# Side-chain swaps in an antibody against an LTXXQ motif protein

The target was a bacterial protein of the LTXXQ motif family. Its binding site was almost entirely helical, mixing hydrophobic side chains with acidic and basic ones.

Target sequence: MKKIIVLLLLLTVSVAQAQKNQKAVALAEKLSKVMEFDEDQNAKLLELILDRNNKKRALRKEYADDKDTFKVKAKEVEKAYNKDLRVLAGIEKFKLLVVYRKAKRAANN

The binder was an antibody Fv, numbered sequentially along each chain. Its residues are marked VH or VL; unmarked residues are the target's.

Starting design: VH: QVQLVQSGAEVKKPGSSVKVSCKASGYTFKDYGIHWVRQAPGQGLEWMGEIFALDGETDYNQRFKGRVTITADESTSTAYMELSSLRSEDTAVYYCARSMLYRYGILVIWGQGTLVTVSS VL: DIVMTQTPLSLSVTPGQPASISCRSSQSLVNFFGTTLLHWYLQKPGQSPQLLIYEVSKRASGVPDRFSGSGSGTDFTLKISRVEAEDVGVYYCMQSLQTRLTFGQGTKLEIK

No experiments stand behind these structures or affinities; all are computed predictions. Each trial began from the best design so far and was compared with it.

## Trial 1: VH D55V + VL F32K

VH D55 lay against V98, and VL F32 against E47, L48 and D51. Predicted affinity fell. No reliable pose emerged, leaving either swap a possible cause.

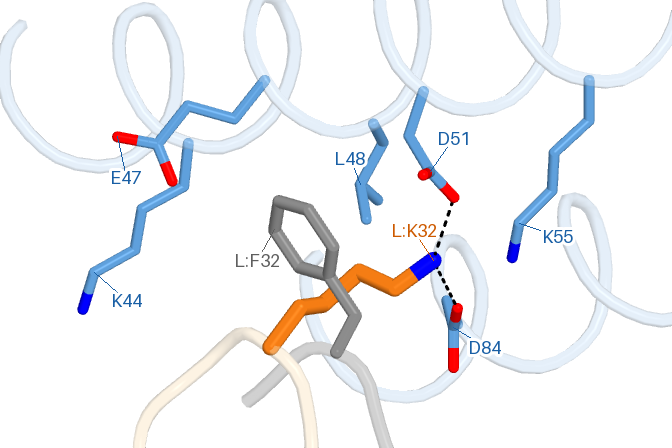
VL F32K near target E47, L48 and D51, with the old side chain gray, the new one orange and target residues blue. Dashes in these pictures mark polar contacts in a single prediction; the discussion ignores those that don't recur across predictions.

## Trial 2: VL F33R + VL T99E

VL F33 covered D84, V87 and L88, while VL T99 grazed K79, A80 and K83. Predicted affinity fell sharply. The pose was uncertain, but arginine may have suited that largely hydrophobic patch poorly.

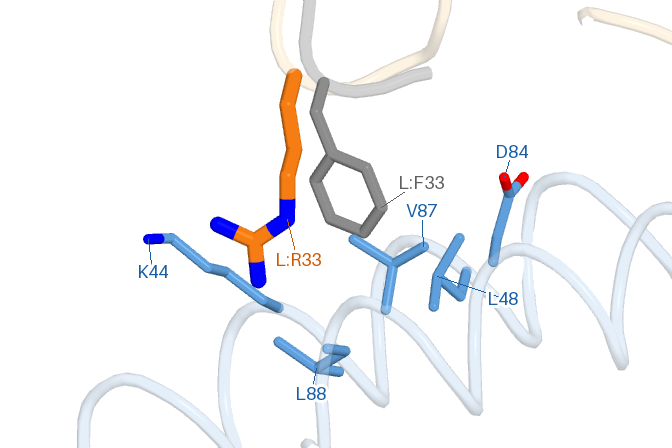
VL F33R, overlaid on the earlier pose, near target D84, V87 and L88.

## Trial 3: VH D31M

VH D31 touched I91 and formed a salt bridge with K95. The swap brought a large fall in predicted affinity. Methionine could not be placed confidently, though losing the charge pair was a likely cause.

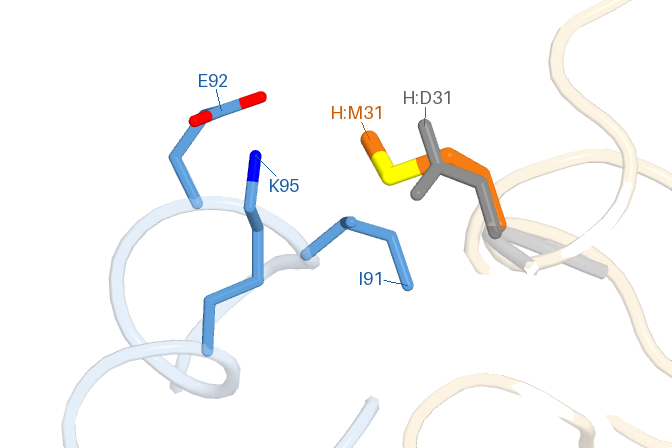
VH D31M near target I91, E92 and K95.

## Trial 4: VH D59E + VL T99E

VH D59 formed a salt bridge with K79, which VL T99 also brushed. Predicted affinity dropped. Acids near lysines might seem favorable, and without a dependable pose the result went unexplained.

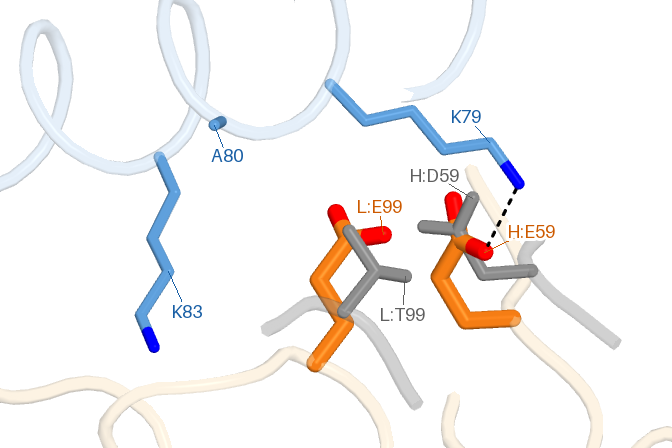
VH D59E and VL T99E near target K79, A80 and K83.

## Trial 5: VH L54K + VH Y104M

VH L54 rested on K95 and V98, and VH Y104 on K83. Predicted affinity fell steeply. The geometry was unresolved; repulsion from K95 or loss of the aromatic ring could have contributed.

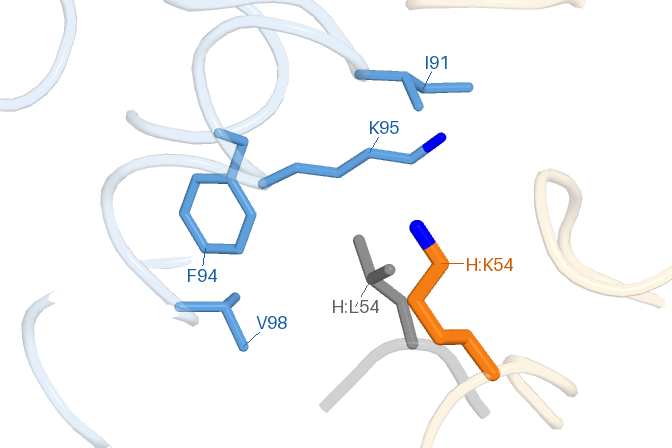
VH L54K near target F94, K95 and V98.

## Trial 6: VH Y102R + VL T99L

VH Y102 lay over G90 and I91, while VL T99 skimmed K79, A80 and K83. Predicted affinity held about level, and neither swap was kept. Arginine retained only G90, whereas leucine settled against K79 and K83, so a loss and a gain may have cancelled.

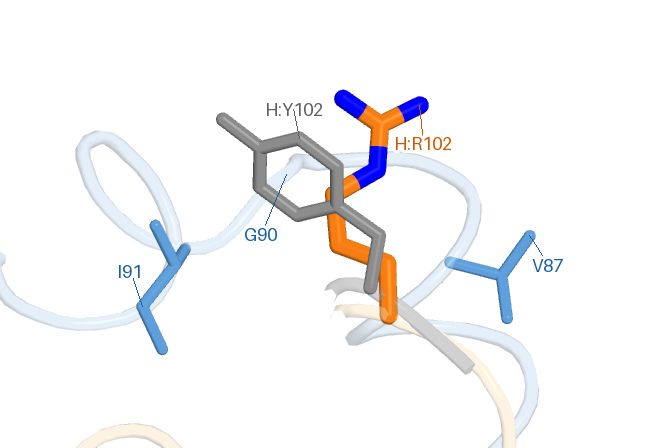
VH Y102R near target V87, G90 and I91.

## Trial 7: VL L97V

VL L97, in CDR-L3, had no lasting contact with the target. Predicted affinity rose, and the swap was carried forward. Valine made no steady contact either, but VH E50 gained a salt bridge with R86, suggesting an indirect effect on how the loops sat.

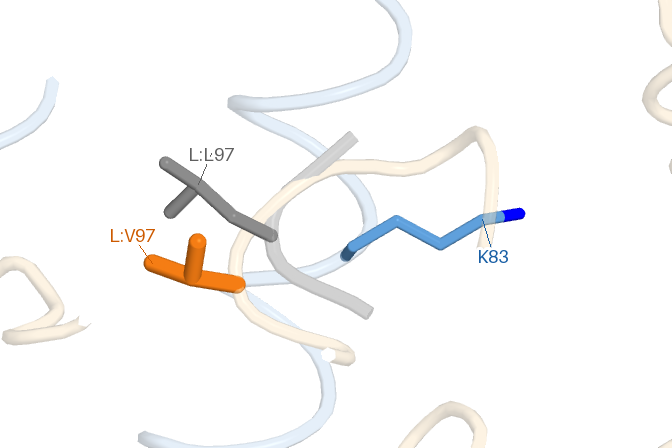
VL L97V near target K83.

## Trial 8: VH D31W

VH D31 touched I91 and paired with K95, close to the like-charged E92. Predicted affinity fell a long way. No trustworthy pose resulted, but as with methionine, losing the salt bridge probably outweighed any relief from repulsion.

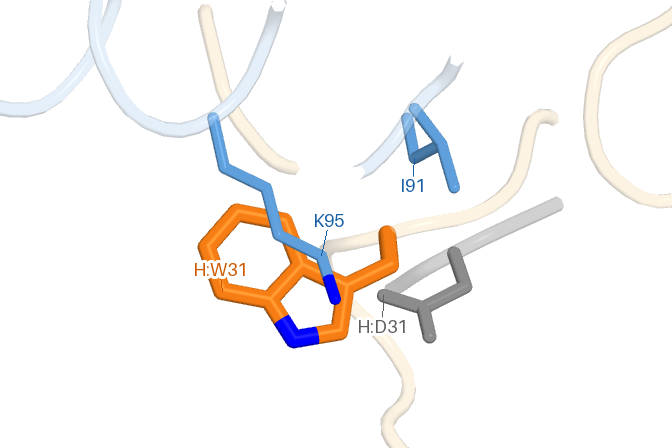
VH D31W near target I91 and K95.

## Trial 9: VH D55A + VL T99K

VH D55 contacted V98, and VL T99 lightly touched K79, A80 and K83. A large drop in predicted affinity followed. The pose was doubtful, though placing lysine among lysines may have added repulsion while alanine gave up packing.

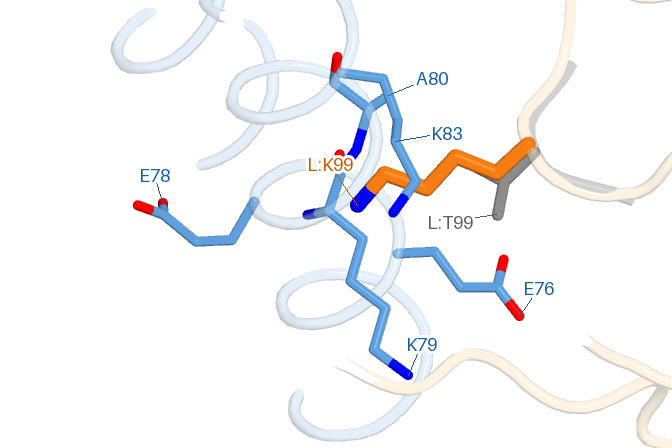
VL T99K, overlaid on the earlier pose, near target K79, A80 and K83.

## Trial 10: VH Y104W + VL F32R

VH Y104 leaned on K83, and VL F32 on E47, L48 and D51. Predicted affinity fell heavily, with no convincing pose. Together with trial 1, this hinted that nearby acids did not make a positive charge a good substitute for VL F32, although neither trial isolated that position.

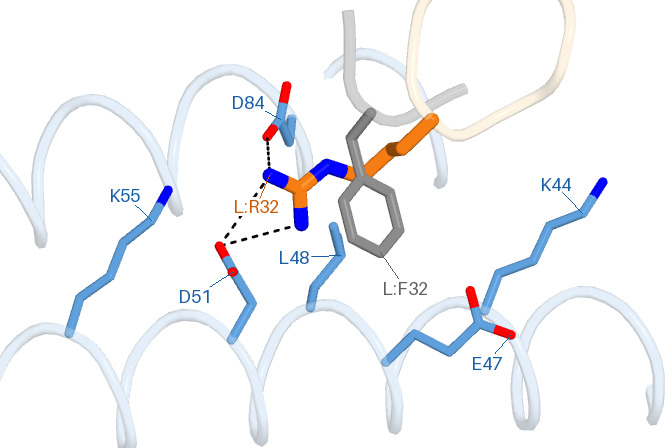
VL F32R near target E47, L48 and D51.

## Trial 11: VH D59E + VH Y102N

VH D59 now formed salt bridges with K79 and K83, while VH Y102 covered G90 and I91. Predicted affinity rose sharply, and both swaps joined the best design so far.

The longer glutamate kept those bridges and added packing against K83. Asparagine stayed on G90 and hydrogen-bonded to the backbone of I91, plausibly because a small amide can reach the main chain beside a glycine. Either swap could have contributed. VH D59E had also appeared in trial 4, which cast suspicion on its partner there, VL T99E.

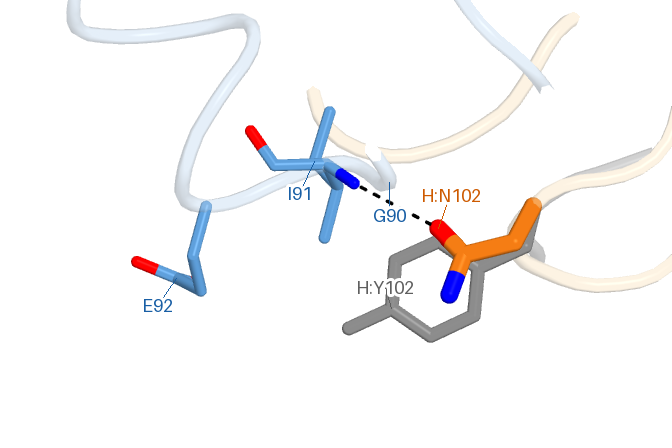
VH Y102N near target G90, I91 and E92.

## Trial 12: VH E50W + VH N102Y

VH E50 paired with K83 and R86, and VH N102 bonded to the I91 backbone. Predicted affinity dropped steeply. The new contacts were uncertain, but the bulky rings probably sacrificed these polar interactions.

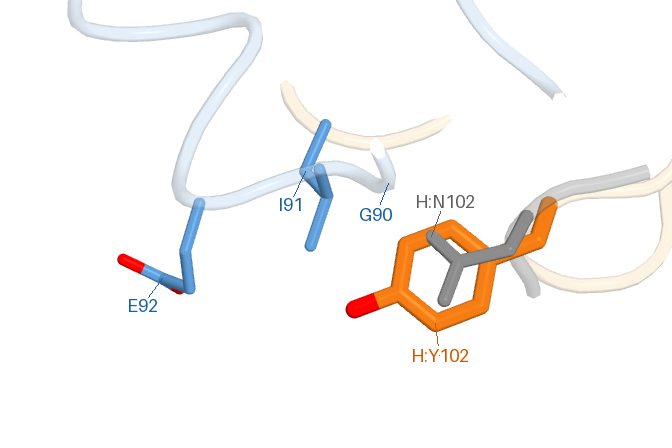
VH N102Y near target G90, I91 and E92.

## Trial 13: VL T99V + VL R100H

VL T99 just reached A80 and K83; VL R100 had no stable target contact. Predicted affinity rose, and both swaps were kept.

Valine nestled against A80 and K83, histidine made no steady contact, and the VL V97 backbone gained a hydrogen bond to K83. Exchanging a hydroxyl for a methyl may have improved packing, while removing arginine may have eased repulsion from this basic region.

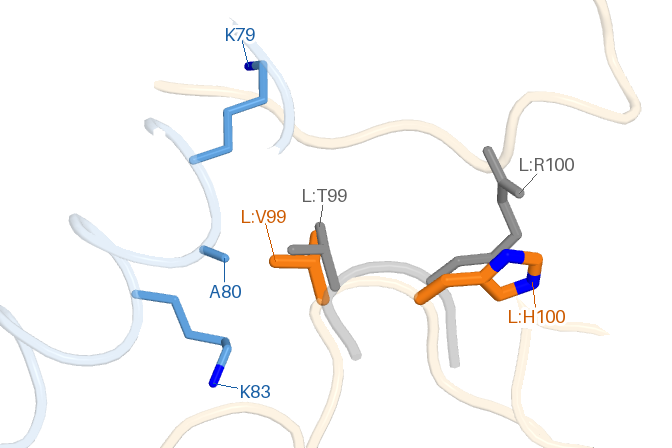
VL T99V and VL R100H near target K79, A80 and K83.

## Trial 14: VH R103Y + VL V99Y

VH R103 grazed V87, and VL V99 sat against A80 and K83. The pair lowered predicted affinity. VH Y103 still only brushed V87, VL Y99 lost A80, and the VH T58 backbone lost a hydrogen bond to K79. The ring of VL Y99 may have been too large for the space.

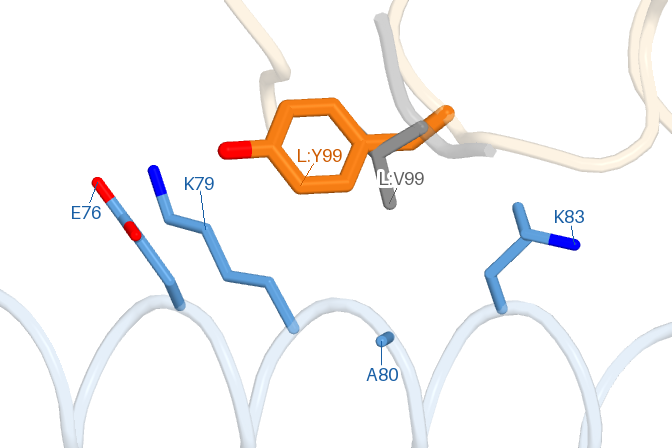
VL V99Y near target K79, A80 and K83.

## Trial 15: VH E50Y + VH N102A

VH E50 formed a salt bridge with R86, while VH N102 engaged G90 and the I91 backbone. Predicted affinity fell far. Both replacements made only glancing contact. VH E57 picked up a bridge to R86, apparently too little to offset the lost interactions.

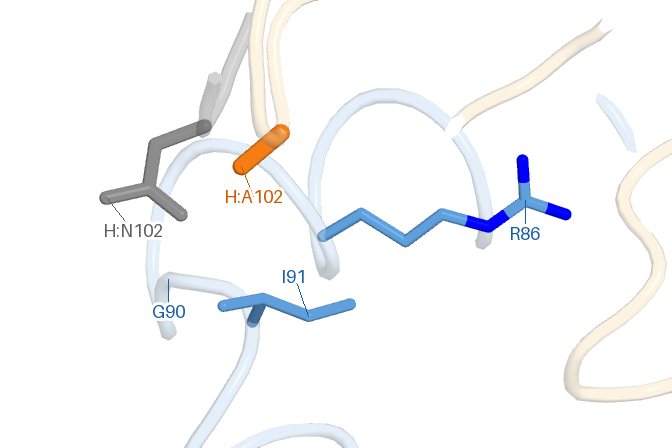
VH N102A near target R86, G90 and I91.

## Trial 16: VH N102F

VH N102, resting on G90 and bonded to I91, was now swapped alone. The fall in predicted affinity was large. Phenylalanine covered G90 and I91 but offered no hydrogen bond, and VH F52 lost contact with I91. New packing by VH D55 on V98 and VL V99 on K79 did not compensate, suggesting that a compact polar fit mattered more here than hydrophobic bulk.

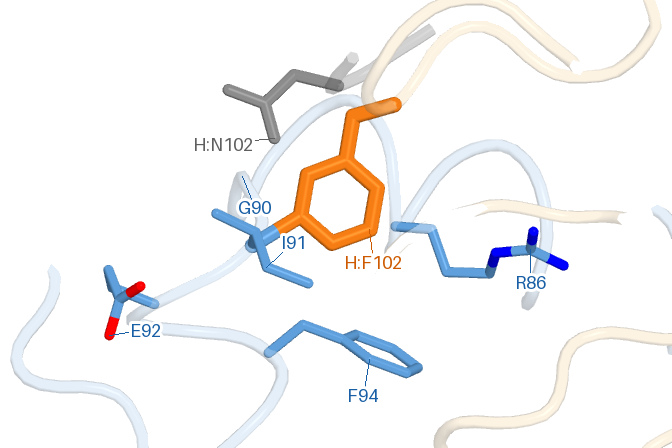
VH N102F near target R86, G90, I91 and F94.

## Trial 17: VH T58R

VH T58 hydrogen-bonded to K79 through its backbone. Predicted affinity was essentially unchanged, so threonine stayed. Arginine preserved the bond, presumably because it depended little on the side chain.

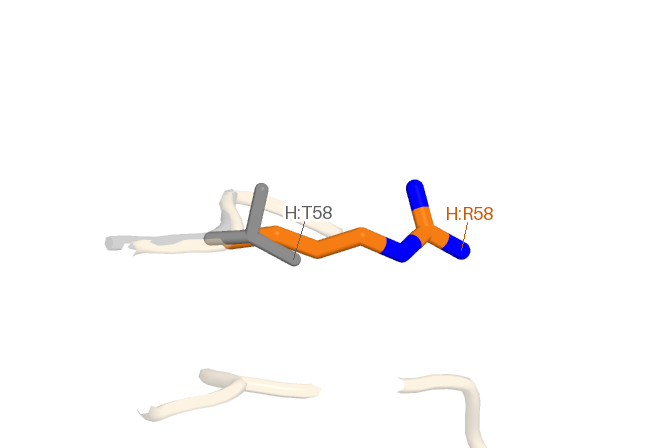
VH T58R, with no target residue close enough to be drawn.

## The final design

The best design overall came from trial 13 and carried VH D59E + VH Y102N + VL L97V + VL T99V + VL R100H. Its predicted affinity was far above that of the start, and its interface was modelled with confidence.

Final design: VH: QVQLVQSGAEVKKPGSSVKVSCKASGYTFKDYGIHWVRQAPGQGLEWMGEIFALDGETEYNQRFKGRVTITADESTSTAYMELSSLRSEDTAVYYCARSMLNRYGILVIWGQGTLVTVSS VL: DIVMTQTPLSLSVTPGQPASISCRSSQSLVNFFGTTLLHWYLQKPGQSPQLLIYEVSKRASGVPDRFSGSGSGTDFTLKISRVEAEDVGVYYCMQSVQVHLTFGQGTKLEIK

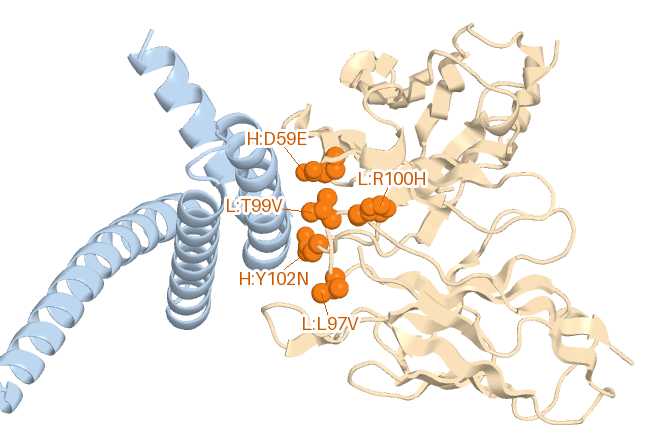
The final complex, with the target pale blue, the binder pale orange and side chains that differ from the start as orange spheres.

## What this target wants from a binder

The predictions favored acids facing the target's basic residues: VH D31 at K95, VH E50 at R86 and VH E59 at K79. Beside G90, they favored the small amide of VH N102, bonded to the I91 backbone. Single swaps gave the clearest support for VH D31 and VH N102.

The preferred design kept its hydrophobic packing, with VH F52 and VH L54 across I91, F94 and V98, VL F32 and VL F33 across L48, V87 and L88, and VH Y104 along K83. In CDR-L3, compact side chains fared best: VL V97, probably acting indirectly, and VL V99 against A80 and K83.

The predictions argued against hydrophobic replacements for VH D31 and against an aromatic ring or alanine in place of VH N102. Paired swaps, which left the cause less certain, also discouraged positive charges at the hydrophobic contacts, rings in place of VH E50, and a charge or large ring at VL position 99.